# Side-chain substitutions in a nanobody against a tail assembly chaperone

The target was a tail assembly chaperone from Lactobacillaceae.

Target sequence: MTVKINAKKLGIKAPVEVKESNRNFLKILKIQKQMLKVQTLSEDASDEDLLTTTIESNEAVIDFITDILRLDSKHADKLMDLSTEETGELMQQIILKLQHQDPEELNEAQADEAEEQLTETEKK

Starting nanobody, numbered sequentially along the chain: QLQLVESGGGLVQAGGSMRLSCAASGTIINYEVGWHRQAPGKQRELVAKLGSVGTYWDDSVKGRFTISRDNTKNTVYLQMNSLKVEDTAVYYCAARFTLLLLLKYWGQGTQVTVSS

The two are predicted to dock like this:
């Protein structure tokens, strides 16, 4: 079973098919572990620690996208030309779709539930 | 530049509940978002933050406060229940870009006063 990823910002016209597999699930866990490291940084972390973690996070996100979309060198170079904001948005699309939480596919029913959840404590 | 505007503060009796809102001027999906507070004469302290994978709470509010976000409305919420007098503080919304951790934005703050 696959999901379709919009990678037009990388110059890929057709949606990229990504397999729902243990291999790809482990890749999601790996990037989520890096994002958790960001979240657990001390509020008193030095600028050096913040920069080191920023570099690690950007390298991890680029590696994640390259690997899970199976980008060739041409499209990996285009990924390096994206802004950090565009790169983060592409990562989020991939994760949300593979976790079946894509807003577009769930928008009507989940939008109603999301408004109700604003008064409850449900997360993620 | 991202702007954050808090609302929902005010006066509440101990044991009561209150919900704070933080409206962002732009997309927050790539931000770690959170709430800090500063009581009179004290340093600003982290209350709760919400990243892409998990939530952090200060021990003093664990089980009583809930942080949430609506990425489609670019809004962050703090639900505060079982309020205590020691929760009295100015509450600040904060957002940090997860892919550039030196980039952090603050709101102007909203006063929460808990009376006995």
């Amino acid at each position: 079973m696959t999901v379709k990823i919009n990678a037009k910002k990388l110059g890929i016209k057709a949606p990229v098919e990504v397999k729902e597999s243990n291999r790809n699930f482990l890749k999601i866990l790996k990037i989520q572990k890096q994002m958790l490291k960001v979240q657990t940084l001390s509020e008193d972390a030095s600028d050096e620690d913040l920069l080191t973690t920023t570099i690690e996070s950007n390298e991890a996100v680029i590696d994640f996208i390259t690997d899970i979309l199976r980008l060739d060198s041409k499209h990996a170079d285009k990924l390096m030309d994206l802004s950090t904001e565009e790169t983060g948005e592409l990562m989020q699309q991939i994760i949300l779709k593979l976790q079946h939480q894509d807003p577009e596919e769930l928008n009507e029913a989940q939008a109603d539930e999301a408004e109700e959840q604003l008064t409850e404590t449900e997360k993620k | 530049q991202l702007q954050l505007v808090e609302s929902g503060g005010g006066l509440v009796q101990a044991g009561g509940s209150m919900r704070l809102s933080c409206a962002a001027s732009g997309t927050i999906i790539n931000y770690e978002v959170g709430w800090h507070r500063q009581a009179p004469g004290k340093q600003r302290e982290l209350v709760a933050k919400l990243g892409s994978v998990g939530t952090y709470w200060d021990d003093s509010v664990k089980g009583r406060f809930t942080i949430s976000r609506d990425n489609t409305k670019n809004t962050v919420y703090l639900q505060m229940n079982s309020l205590k007098v020691e929760d009295t503080a100015v509450y600040y919304c904060a957002a940090r870009f997860t892919l550039l951790l030196l980039l952090k934005y603050w709101g102007q703050g909203t006063q929460v006063t808990v009376s006995s």

All structures, and all verdicts on whether binding grew stronger, weakened or held steady, came from computation rather than measurement.

## 1. Tyr56Lys

Tyr56, in the nanobody's CDR2, only grazed target Gln39. Its replacement by lysine was predicted to diminish binding, so the starting sequence remained the template, the best design so far. No reliable pose emerged. So slight a contact hardly explained the loss, although the aromatic ring may have supported the nanobody's own loop.

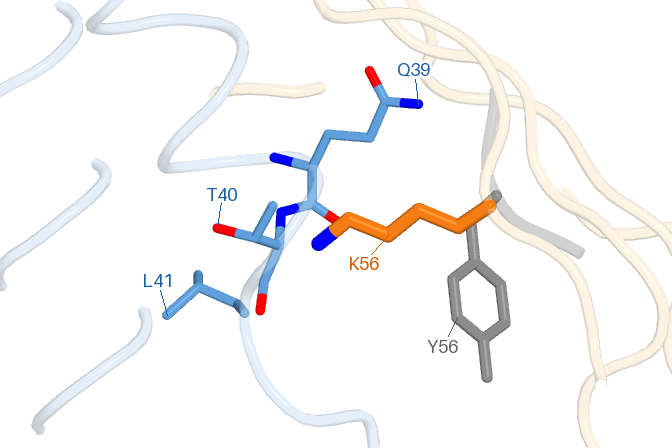
Tyr56Lys overlaid on the template's pose, with the old side chain in gray, the new one in orange and target Gln39, Thr40 and Leu41 in blue. These views use one predicted model apiece and draw its polar contacts as dashes; the description keeps to bonds found in a majority of the models.

## 2. Ile29Leu + Tyr56Lys

This design combined the same lysine with a substitution in CDR1, where Ile29 rested against target Gln92. The pair diminished predicted binding and was set aside. The nanobody could not be placed with confidence, and because Tyr56Lys had been unfavorable alone, the effect of the leucine remained unclear.

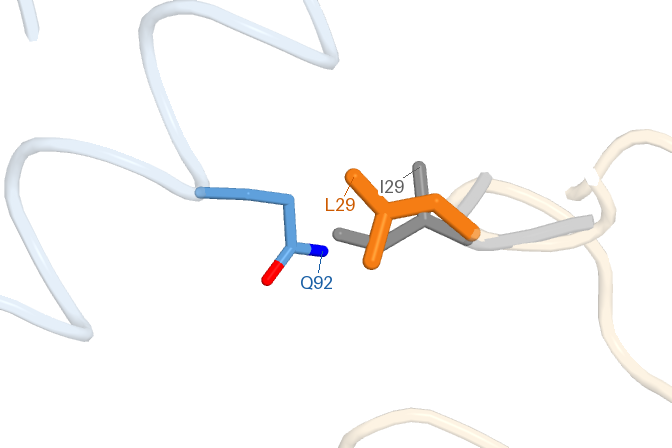
Ile29Leu overlaid on the template's pose, beside target Gln92.

## 3. Lys49Leu

Lys49 in CDR2 lay against target Gln39, hydrogen-bonded to its backbone and formed a salt bridge with target Glu43. Leucine here was predicted to diminish binding, and lysine stayed. The new geometry was uncertain, but a hydrocarbon side chain can supply neither charge nor a hydrogen bond, which probably accounted for the loss.

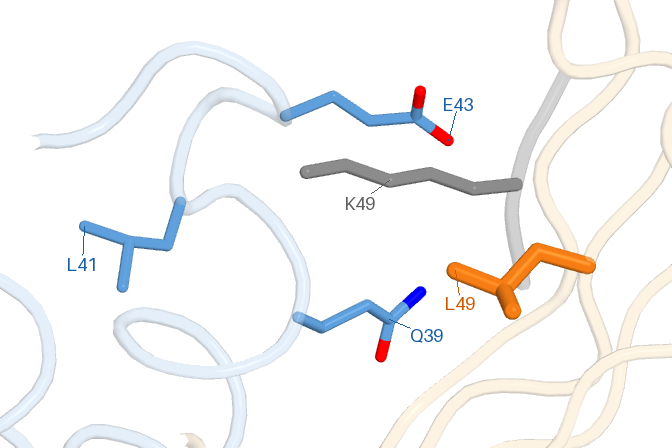
Lys49Leu with target Gln39, Leu41 and Glu43.

## 4. Arg96Lys

Arg96 in CDR3 made only marginal contact with target Leu50. Exchanging it for lysine was predicted to diminish binding sharply, leaving the template unchanged. No dependable pose was found. Positive charge alone was apparently insufficient, and arginine's flat, hydrogen-bonding guanidinium group may have helped to organize CDR3.

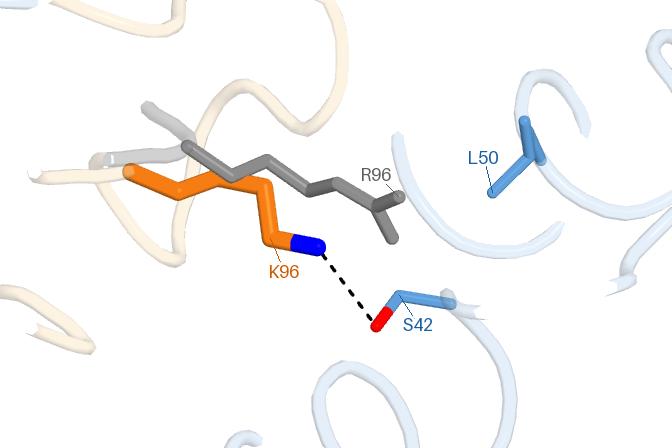
Arg96Lys with target Ser42 and Leu50.

## 5. Arg96Pro

The same arginine, at the fringe of target Leu50, was changed to proline. Predicted binding was greatly diminished, and the design was dropped. It yielded no trustworthy complex. Proline restricts the backbone, but given the lysine result, loss of the arginine itself was the simpler explanation.

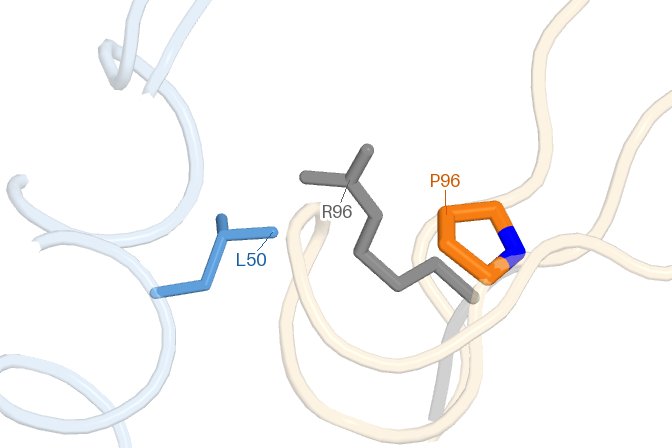
Arg96Pro overlaid on the template's pose, near target Leu50.

## 6. Glu32Val

Glu32 in CDR1 packed against target Gln39. Valine in its place was predicted to boost binding greatly, and this design became the template.

Val32 kept the contact with Gln39. Nanobody Lys49 stopped packing against that residue but gained a hydrogen bond to the backbone of target Leu41, while nanobody Thr98 settled against target Val38. A compact nonpolar group probably avoided the cost of stripping water from a carboxylate and let its neighbors fit more closely.

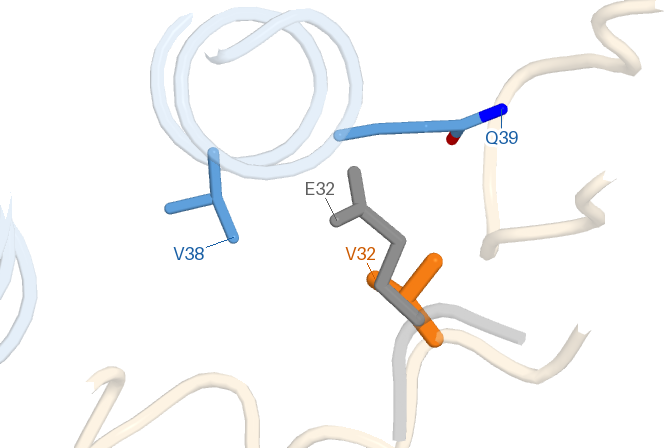
Glu32Val with target Val38 and Gln39.

## 7. Arg96Glu

On the Val32 template, glutamate reversed the charge of Arg96, which still just brushed target Leu50. The substitution was predicted to diminish binding severely and was not kept. Again no pose was convincing. The arginine's faint target contact did not explain why basic, cyclic and acidic replacements all fared badly, which suggested a structural role.

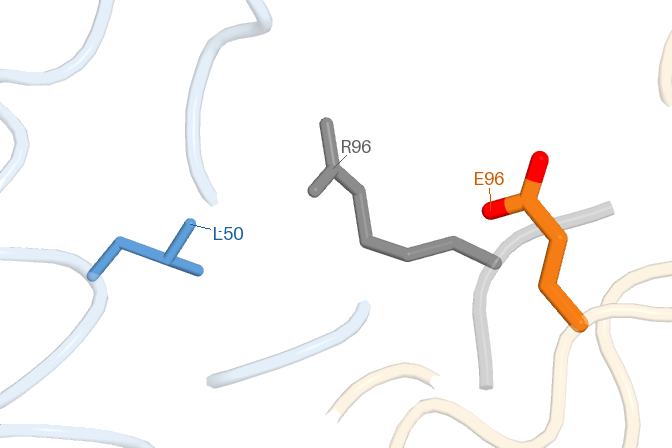
Arg96Glu with target Leu50.

## 8. Phe97Arg

The ring of Phe97 in CDR3 lay against target Thr84 and Glu85. With arginine there, predicted binding was much diminished, so the template stood. Arg97 did form a salt bridge with Glu85, and nanobody Leu99 gained contact with target Val61. The ion pair evidently failed to repay the lost ring packing, perhaps because a flexible, charged side chain is costly to immobilize and desolvate.

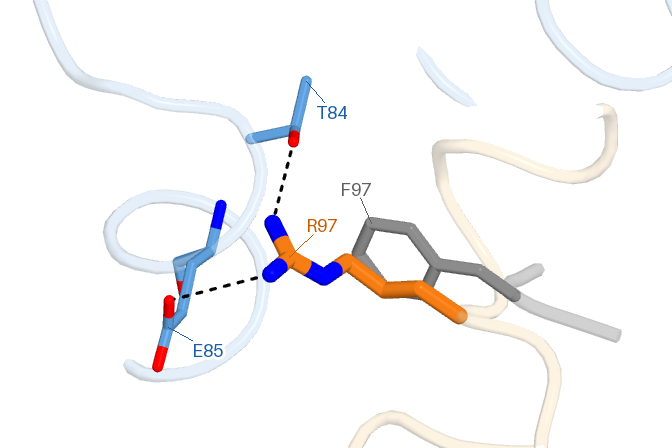
Phe97Arg with target Thr84 and Glu85.

## 9. Gly51Pro

Gly51 in CDR2 lay just within reach of target Gln39. Proline was predicted to diminish binding by a wide margin, and glycine was retained. No reliable complex was obtained. Glycine permits backbone angles that proline forbids, so the substitution may have distorted the loop facing Gln39.

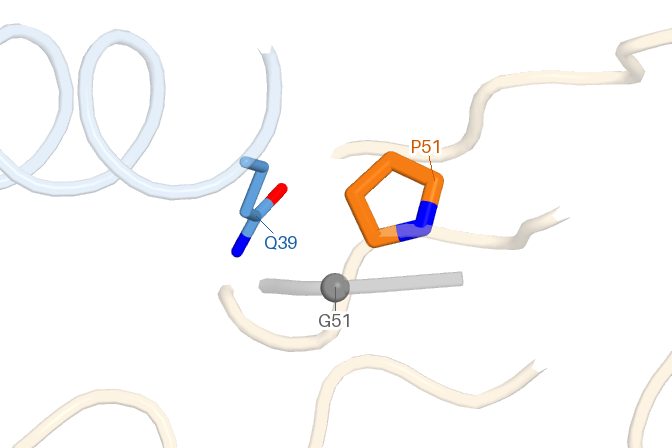
Gly51Pro with target Gln39.

## 10. Lys49Gly

In this template, Lys49 hydrogen-bonded to the backbones of target Gln39 and Leu41 and paired with Glu43. Removing its side chain strongly diminished predicted binding, and the design was discarded. Its pose was uncertain. Glycine and leucine both lack lysine's ammonium group, the likely source of this position's contribution.

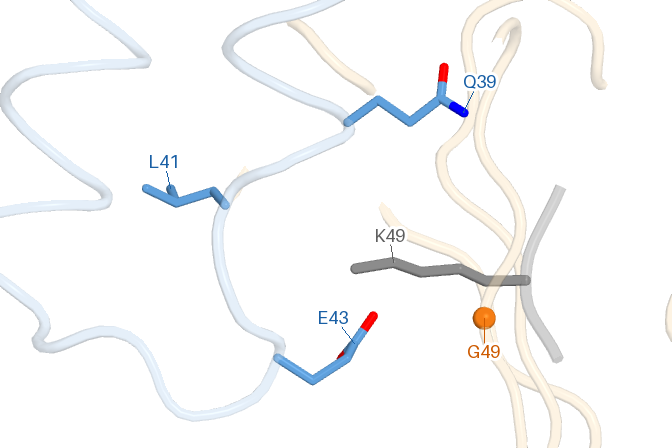
Lys49Gly with target Gln39, Leu41 and Glu43.

## 11. Leu101Gly

Leu101 in CDR3 nestled among target Val38, Leu50 and Thr53, while its backbone hydrogen-bonded to Thr54. Glycine was predicted to diminish binding steeply, so leucine remained. The design could not be positioned reliably. Deleting the side chain presumably uncovered a largely nonpolar patch between target helices and loosened the loop.

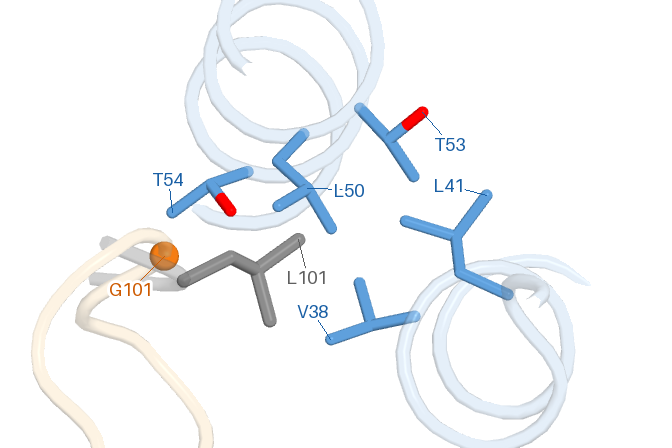
Leu101Gly with target Val38, Leu41, Leu50, Thr53 and Thr54.

## 12. Asn30Tyr

Asn30 in CDR1 sat against target Gly88. Introducing tyrosine greatly diminished predicted binding, and the template was kept. No credible pose resulted. A glycine lets a partner approach a helix closely, so a space that suited asparagine may have been too tight for a bulky ring.

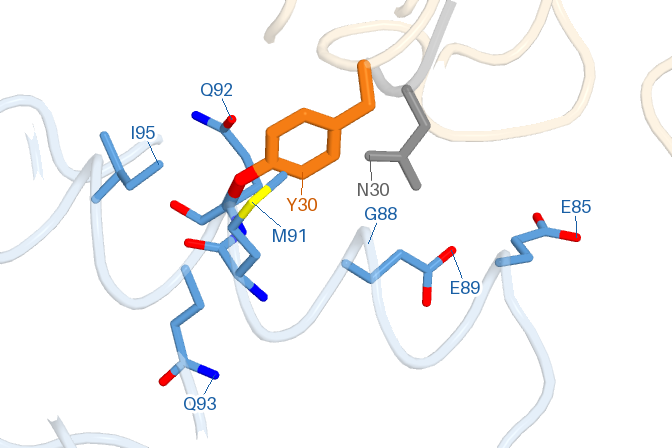
Asn30Tyr with target Gly88 and its neighbors, including Glu85, Glu89 and Gln92.

## 13. Leu100His

Leu100 in CDR3 made only glancing contact with target Thr54. Histidine was predicted to boost binding and joined Val32 in the template. His100 touched Thr54 just as lightly, so the contacts did not explain the gain. A more polar residue may have suited a position little covered by the target.

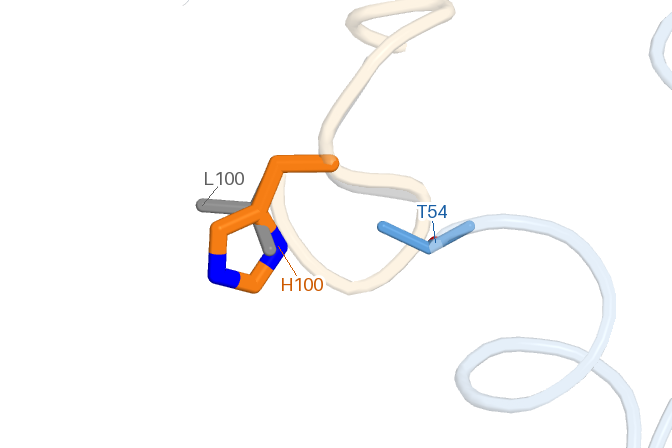
Leu100His with target Thr54.

## 14. Phe97His + Leu102Phe

Two CDR3 residues changed together: Phe97, which lay on target Thr84 and Glu85, and Leu102, which lay on target Asp47, Leu50 and Leu51. The combination was predicted to boost binding, and both substitutions were carried forward.

His97 hydrogen-bonded to Glu85, and Phe102 kept the leucine's partners. Nanobody Leu99 exchanged contact with target Thr84 for Val61, and Leu101 added packing against target Thr54. Unlike arginine, histidine offered a polar interaction while preserving a compact ring, and phenylalanine may have covered the target leucines more fully. Neither was tested alone, so the credit could not be divided.

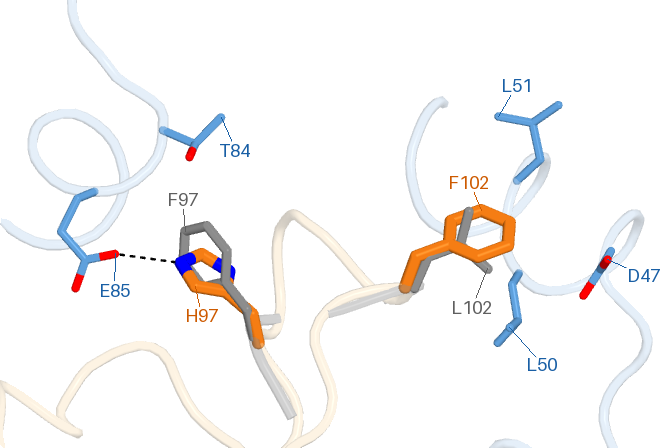
Phe97His + Leu102Phe with target Asp47, Leu50, Leu51, Thr84 and Glu85.

## 15. Leu50Ile + Leu101Gly

The nanobody's own Leu50, in CDR2, scarcely reached target Gln39, whereas its Leu101 packed against target Val38, Leu50, Thr53 and Thr54. Substituting both was predicted to diminish binding heavily, and neither change was adopted. Ile50 remained peripheral, and Gly101 kept the backbone hydrogen bond to Thr54 but lost the packing. Given its earlier effect alone, the glycine was the likelier cause.

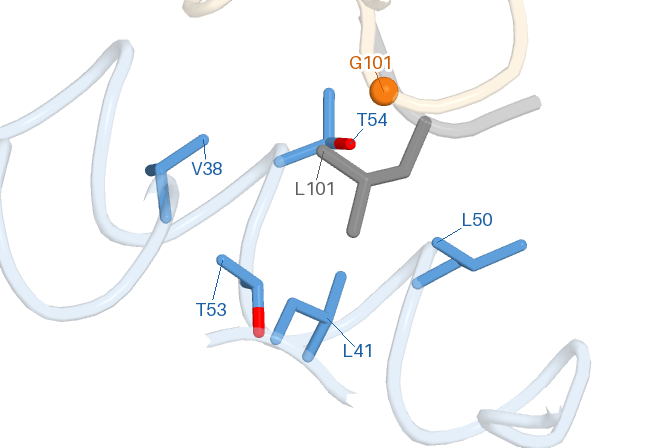
Leu101Gly shown against target Val38, Leu41, Leu50, Thr53 and Thr54.

## 16. Leu101Ser + Phe102Lys

Nanobody Leu101 and Phe102 together covered target Val38, Asp47, Leu50, Leu51, Thr53 and Thr54. Serine and lysine in their places were predicted to diminish binding drastically, so the template was retained. No well-defined pose emerged. Polar side chains probably matched this largely nonpolar surface poorly, despite the nearby Asp47, although their separate effects were unknown.

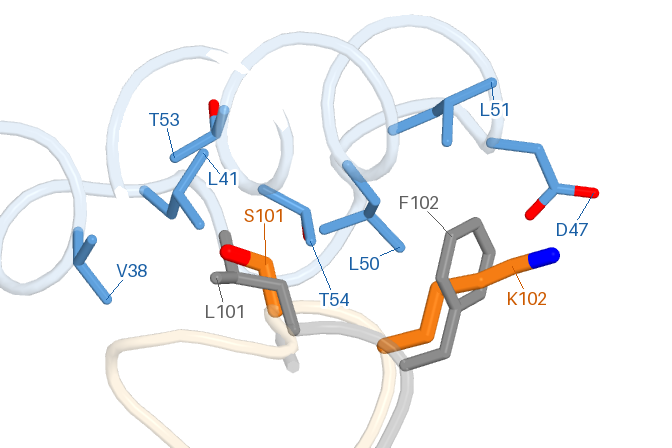
Leu101Ser + Phe102Lys with target Val38, Leu41, Asp47, Leu50, Leu51, Thr53 and Thr54.

## The final design and the target's preferences

The best design overall was design 14, carrying Glu32Val + Phe97His + Leu100His + Leu102Phe. Together these substitutions were predicted to boost binding greatly over the starting nanobody, and the complex was modelled with confidence.

Final sequence: QLQLVESGGGLVQAGGSMRLSCAASGTIINYVVGWHRQAPGKQRELVAKLGSVGTYWDDSVKGRFTISRDNTKNTVYLQMNSLKVEDTAVYYCAARHTLHLFLKYWGQGTQVTVSS

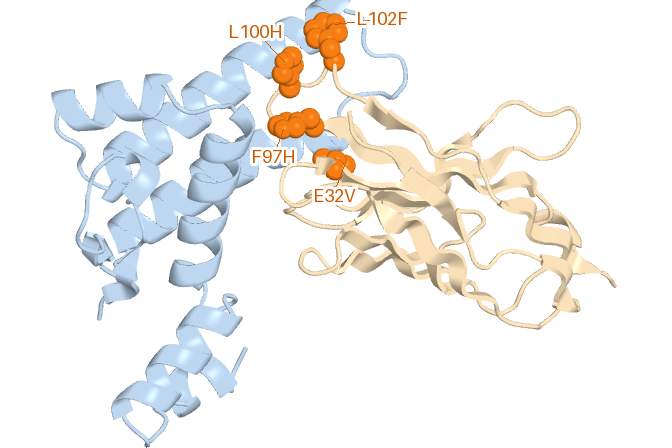
The whole final complex, with the target in pale blue, the nanobody in pale orange and the side chains that differ from the start as orange spheres.

The predictions favored a CDR3 that laid substantial hydrophobic side chains on the target's helices: Leu101 over Val38, Leu50, Thr53 and Thr54, and phenylalanine or leucine at 102 over Asp47, Leu50 and Leu51. Nanobody Thr98 and Leu99, neither of which was varied, added packing against target Val38, Ser57 and Val61, and the loop's backbone hydrogen-bonded to target Thr54 and Asn58. A ring was preferred at 97, facing target Glu85, and histidine outperformed leucine at 100.

Around target Gln39, the favored nanobody residues were a small nonpolar valine at 32 and a lysine at 49 that reached both the target backbone and Glu43. Nanobody Lys104 also paired with Glu43, Gly54 hydrogen-bonded to Gln39 and Val53 rested on target Gln32 and Leu36, although these positions went untested.

The predictions disfavored removing the charge at 49, placing tyrosine at 30 opposite target Gly88, trading the ring at 97 for arginine's salt bridge, or replacing the hydrophobic pair at 101 and 102 with small or polar residues. They also favored leaving Gly51, Tyr56 and Arg96 intact: these nanobody residues hardly met the target, yet every replacement tried diminished predicted binding.